Nanobody variants against a viral replication-associated protein

The target is a replication-associated protein from viruses, and the sequence used here may be only one domain of it. The binder is a nanobody, a single antibody domain that reaches its target mainly through three loops, CDR1, CDR2 and CDR3. Residues are numbered sequentially along each chain.

Target sequence: MGILSIVLRGISGVGKSVLTHYLERVLHKLGKRVAVISKDAYRTYLNEREGYHYTKEEERRVTEWYRETYRRTAERDDLDYIICDNTHTREEEVLIPCTLTGNVEKAVVIFVGNNTSRTNSSVPEEVIERQRSELEETTPLMINLYAGGAIEWFVIPPRSSDENVAREMIEEFEIIKQECI

Starting nanobody: QVQLQESGGGLEQAGDSLRLSCAASGLTSSTYGMGWFRQAPGKEREFVAYIHWRVPLTYYTNSVKGRFTISRDNAKNTVYLQMNSLKPEDTAVYYCARARGYRLLSSPSDADYWGQGTQVTVSS

Structures and outcomes alike are computed, not measured: each effect comes from comparing how a structure prediction model rates the interfaces.

The starting design sits against a target strand running from E152 to I156, with a helix carrying E168 and E172 on one side and loops holding N114 and P157 nearby. CDR3 lies along the strand. The backbones of binder Y102 and L104 hydrogen-bond to the backbones of target V155 and W153. The Y102 side chain rests on F154, I156 and E168, and R103 sits between the acids E152 and E172. CDR2 covers the neighbouring surface: L57 touches F111, N114 and V155, H52 meets V155, V55 meets P157, and Y59 lies on T139 and P140. From the framework, F47 reaches L141. This design is the first "current lead"; each variant below is built on the lead of the moment.

The first variant carries the substitution R to G at position 103, in CDR3. In the lead, R103 forms salt bridges with target E152 and E172 and packs against F154. Toward the target, the variant is predicted to be much the weaker binder, so the lead stays. G103 only grazes W153 and F154, and the modelled pose shifts, with CDR2 losing its contacts to P157 and N114. A likely reason is that glycine has no side chain, and so no charge to set against the two acids.

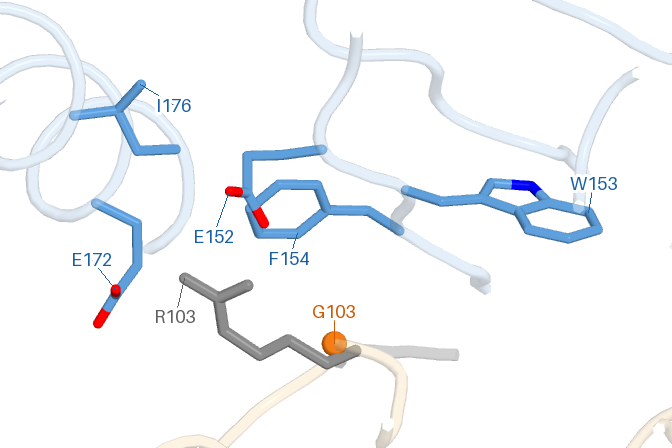
R to G at position 103, with the old side chain in gray, the new residue in orange and target residues E152, W153, F154, E172 and I176 in blue. In every panel, a dashed line is a polar contact in that particular model; the description keeps to bonds found in a majority of the models.

The next variant changes the same residue, R to L at position 103, so the same two salt bridges and the contact with F154 are at stake. If this substitution were made, binding would probably be badly compromised, according to the prediction. The lead is unchanged. The model settles on no reliable placement, so there are no new contacts to read. Leucine has bulk but no charge, which probably leaves E152 and E172 without a partner.

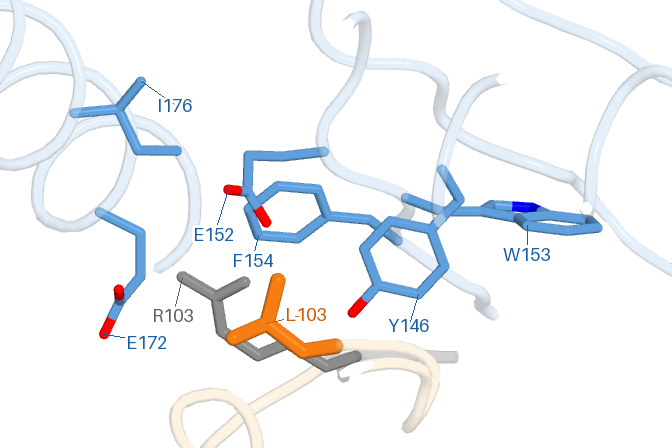
R to L at position 103, shown with target residues Y146, E152, W153, F154, E172 and I176.

Attention moves to CDR2 with L to S at position 57. L57 lies against target F111, N114 and V155, a mostly hydrophobic patch. In silico, the variant's affinity declines sharply relative to the current lead, which is kept. S57 still touches N114 but no longer reaches F111 or V155. Serine is smaller and more polar than leucine, so the likely cost is lost hydrophobic contact.

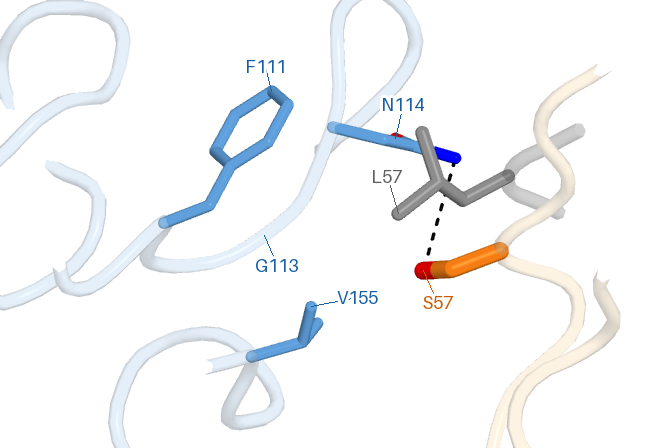
L to S at position 57, shown with target residues F111, G113, N114 and V155.

Back in CDR3, a variant takes Y to G at position 102. Y102 packs on F154, I156 and E168, hydrogen-bonds to E168, and pairs backbone to backbone with V155. Honestly, this mutant looks like a large step backward in the prediction, and the lead stands. No dependable pose emerges, so the fate of each contact is unknown. Glycine offers no ring to cover F154 and I156, which is the probable weakness.

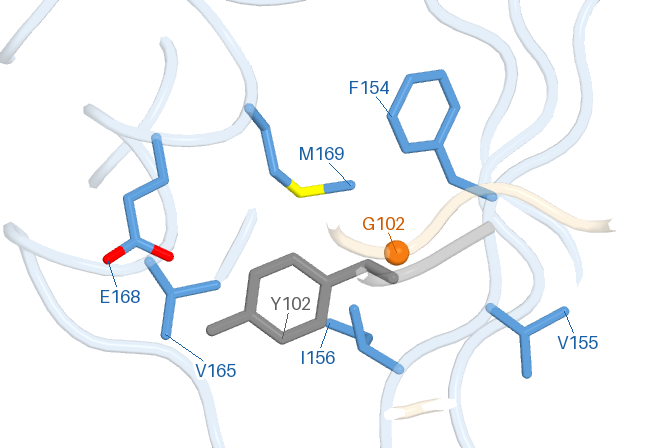
Y to G at position 102, shown with target residues F154, V155, I156, V165, E168 and M169.

Three substitutions come together in the next variant: L to F at position 57, R to Q at position 103 and L to M at position 104. L57 and R103 have the contacts already described; L104 packs on W153 and V155 and shares a backbone hydrogen bond with W153. Assessed as a set, the binder is predicted to underperform the current lead by a wide margin, and the lead is kept. The modelled placement is too uncertain to show new contacts. Glutamine is polar but uncharged, so it cannot replace the salt bridges of R103, though the set doesn't show how much each change contributes.

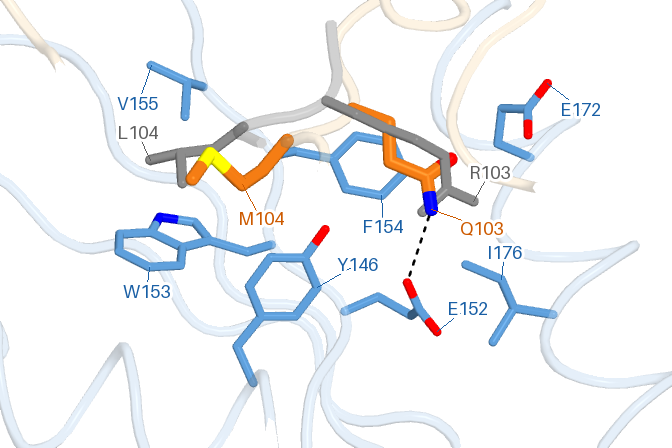
L to M at position 104 and R to Q at position 103, shown with target residues Y146, E152, W153, F154, V155, E172 and I176.

The next variant has P to D at position 56, in CDR2. P56 meets the target through a hydrogen bond from its backbone to N114. Toward the target, the variant is the stronger binder by prediction, and it becomes the current lead. D56 makes the same backbone hydrogen bond to N114 and no new contact, so the contacts don't explain the gain.

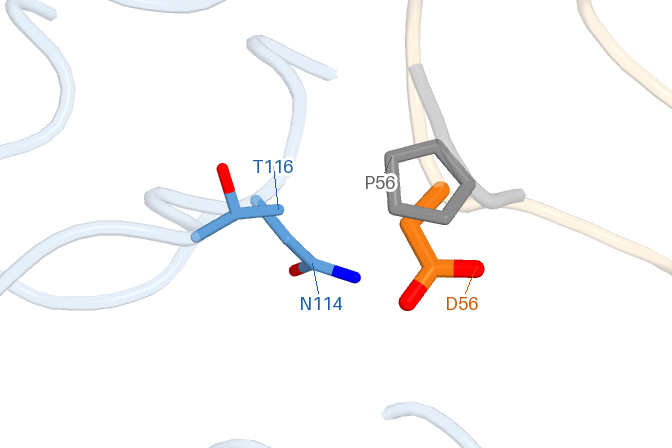
P to D at position 56, shown with target residues N114 and T116.

On this lead, a variant takes R to W at position 100, near the start of CDR3. R100 forms a salt bridge with target E172, the same acid that R103 engages. If the substitution were made, binding would probably be severely compromised, the model suggests, so D56 stays in the lead and W100 is dropped. The variant has no trustworthy pose. Tryptophan is large and aromatic but neutral, and the lost charge opposite E172 is a plausible cause.

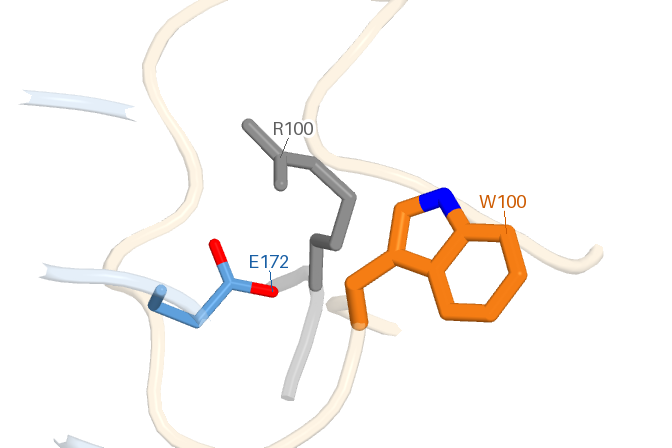
R to W at position 100, shown with target residue E172.

Position 103 returns with R to Y. The arginine still bridges E152 and E172 and leans on F154. In silico, the variant's affinity falls far below that of the current lead, which remains. Again the model finds no pose worth reading. Tyrosine could in principle lie against F154, but it carries no positive charge for the acids, in keeping with the other replacements tried here.

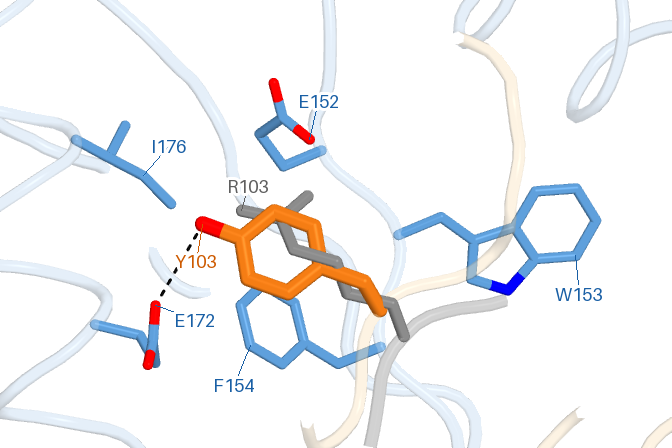
R to Y at position 103, shown with target residues E152, W153, F154, E172 and I176.

Further along CDR3, a variant carries S to R at position 106. S106 does little in the lead beyond coming near target N144. Honestly, this mutant looks like an improvement in the prediction, and it becomes the current lead. The R106 side chain hydrogen-bonds to the backbones of Y146 and I151, packs on Y146 and forms a salt bridge with E152, while its own backbone also bonds to Y146. The pose shifts too: V55 gains F111 and V155, Y59 gains I143, and L104 loses P140. A long, positively charged side chain suits this acidic and polar spot, though the shift may contribute as well.

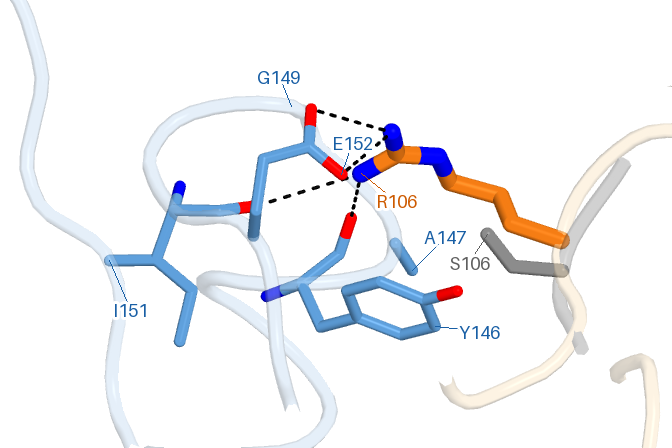
S to R at position 106, with the old binder laid onto the new pose and target residues Y146, A147, G149, I151 and E152 shown.

The next variant combines D to N at position 56, L to I at position 105 and R to F at position 106. In this lead D56 lies close to N114 and L105 close to Y146, each with only slight contact, while R106 has the bonds just described. Assessed together, the binder is predicted to underperform the current lead, which is retained. F106 packs on Y146 and W153 but has no salt bridge to E152. S107 and D110 gain hydrogen bonds to Y146, while V55 and Y59 lose the contacts gained with R106. Phenylalanine's lack of charge is a likely part of the loss, but the three effects cannot be separated.

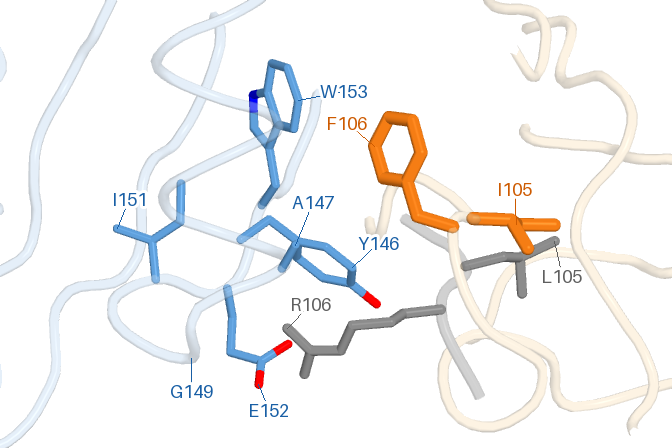
R to F at position 106 and L to I at position 105, shown with target residues Y146, A147, G149, I151, E152 and W153.

Another triple variant takes Y to L at position 50, L to W at position 57 and G to D at position 101. Y50 has a faint contact with V155, L57 now packs on W153 and V155, and G101 sits near E168. Toward the target, this is predicted to be much the weaker binder, and the lead is unchanged. No pose is reliable enough to assign contacts. D101 would put a negative charge near the acid E168, one possible problem, but nothing here isolates it from the other two changes.

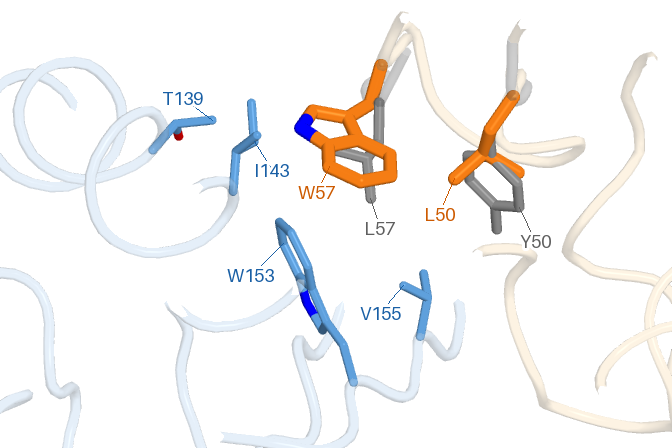
L to W at position 57 and Y to L at position 50, with the variant laid onto the earlier design's pose and target residues T139, I143, W153 and V155 shown.

A single substitution, R to N at position 106, tests that arginine alone. R106 holds the backbones of Y146 and I151, packs on Y146 and bridges E152. If it were made, binding would probably be compromised, on the model's estimate, so R106 is kept. N106 has no lasting contact with the target. Asparagine is polar but shorter and uncharged, which likely explains the loss.

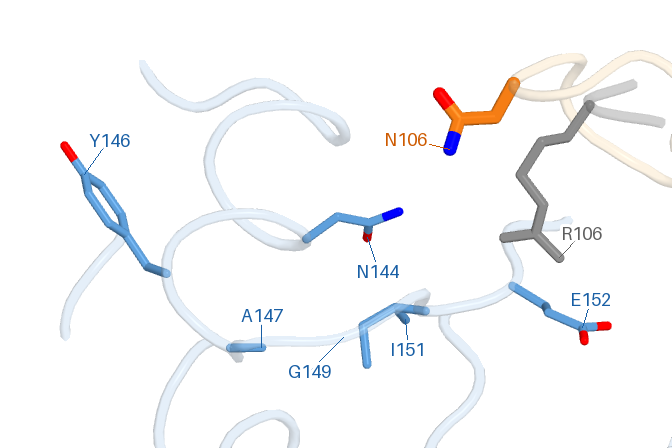
R to N at position 106, shown with target residues N144, Y146, A147, G149, I151 and E152.

The same position then takes R to Y, with the same arginine contacts at stake. In silico, the variant's affinity declines relative to the current lead, and R106 stays. Y106 does find a surface, packing on I143, Y146 and A147, and D110 gains a hydrogen bond to Y146. Those contacts apparently don't make up for the missing charge opposite E152.

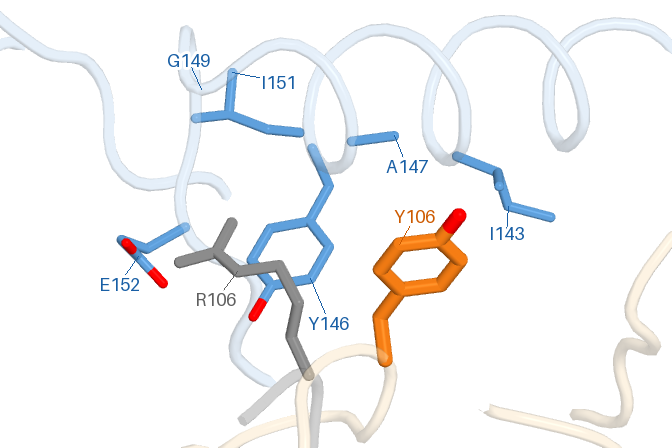
R to Y at position 106, shown with target residues I143, Y146, A147, G149, I151 and E152.

Next come D to L at position 56, Y to I at position 102 and L to M at position 104, all in one variant. D56 is near N114. Y102 packs on V165, E168 and M169 and keeps its backbone pairing with V155. L104 packs on Y146, W153, F154 and V155, with backbone hydrogen bonds to Y146 and W153. Honestly, the mutant looks like a large step backward in the prediction, and the lead holds. I102 reaches only F154 and M169, M104 keeps some packing but shows neither backbone bond, and L56 has no stable contact. The lost backbone bonds are a reasonable suspect, though blame cannot be assigned to one substitution.

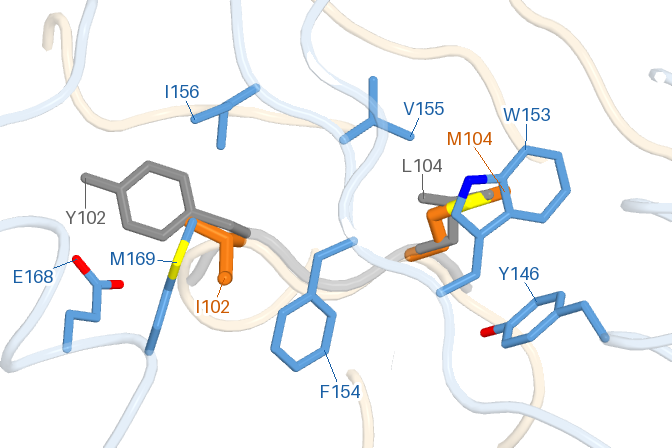
Y to I at position 102 and L to M at position 104, shown with target residues Y146, W153, F154, V155, I156, E168 and M169.

In CDR1, a variant carries Y to F at position 32. Y32 comes close to target E168 without a substantial contact. Assessed alone, the binder is predicted to perform like the current lead, which is left as it is. F32 has no steady contact either. The two side chains differ only by a hydroxyl, which evidently matters little here.

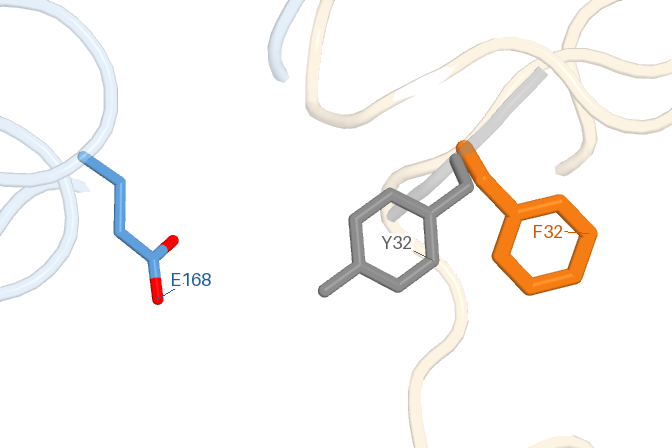
Y to F at position 32, shown with target residue E168.

The next variant joins L to I at position 57, Y to W at position 59 and L to V at position 104. L57 packs on W153 and V155, Y59 on I143 and Y146, and L104 has the packing and backbone bonds already described. Toward the target, it is the stronger binder by prediction, and it becomes the current lead. I57 keeps both contacts, W59 adds A147, and V104 keeps its backbone bonds while giving up F154. D110 also no longer sits close to the like-charged E152. The broader aromatic surface of W59 may help, but the gain belongs to the set.

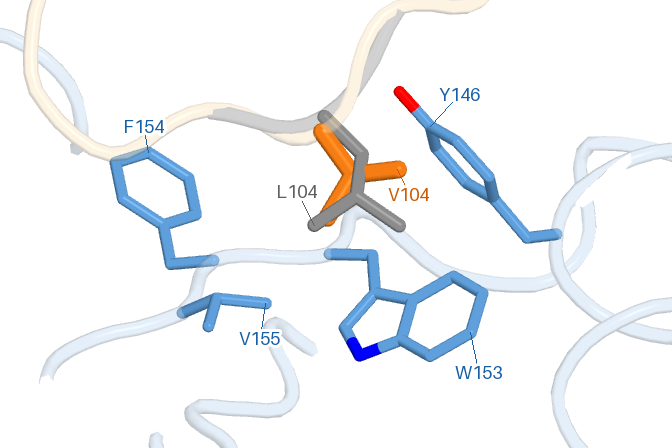
L to V at position 104, shown with target residues Y146, W153, F154 and V155.

That last variant is the best design overall, predicted to be far better than the starting nanobody, with a confidently modelled interface. It differs from the start by P56D, L57I, Y59W, L104V and S106R.

Final nanobody: QVQLQESGGGLEQAGDSLRLSCAASGLTSSTYGMGWFRQAPGKEREFVAYIHWRVDITWYTNSVKGRFTISRDNAKNTVYLQMNSLKPEDTAVYYCARARGYRVLRSPSDADYWGQGTQVTVSS

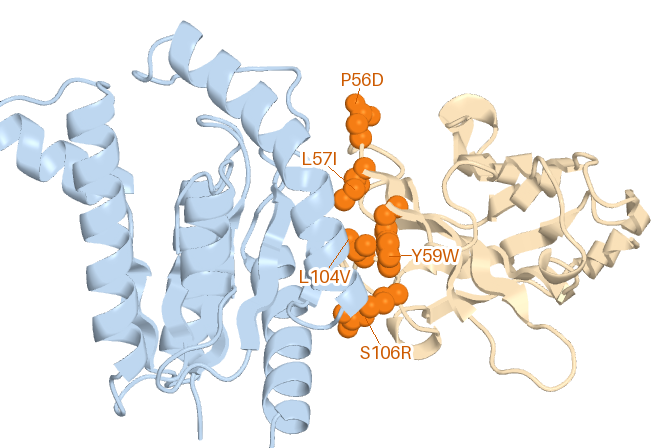
The whole final complex, with the target in pale blue, the binder in pale orange and the side chains that differ from the start as orange spheres.

For this target, the predictions favor a binder whose CDR3 lies along the strand from E152 to I156 and answers the acids around it. Position 103 wants arginine: glycine, leucine and tyrosine each fare far worse alone, and glutamine fails within a set. Position 100 also favors arginine, facing E172, over tryptophan. At position 106, arginine beats serine, asparagine and tyrosine. Lysine is untested at all three. Position 102 needs a real side chain, with tyrosine the best supported; glycine fails alone, isoleucine only in company.

In CDR2, position 57 favors a hydrophobic side chain such as leucine or isoleucine over serine, while phenylalanine and tryptophan appear only in failed sets. Tryptophan at 59 and valine at 104 are supported as part of a winning set, not individually. Aspartate at 56 is favored over proline for reasons the contacts don't show. Position 32 tolerates phenylalanine. Above all, avoid removing positive charge opposite E152 and E172, or trading the hydrophobic contact at 57 for a small polar residue.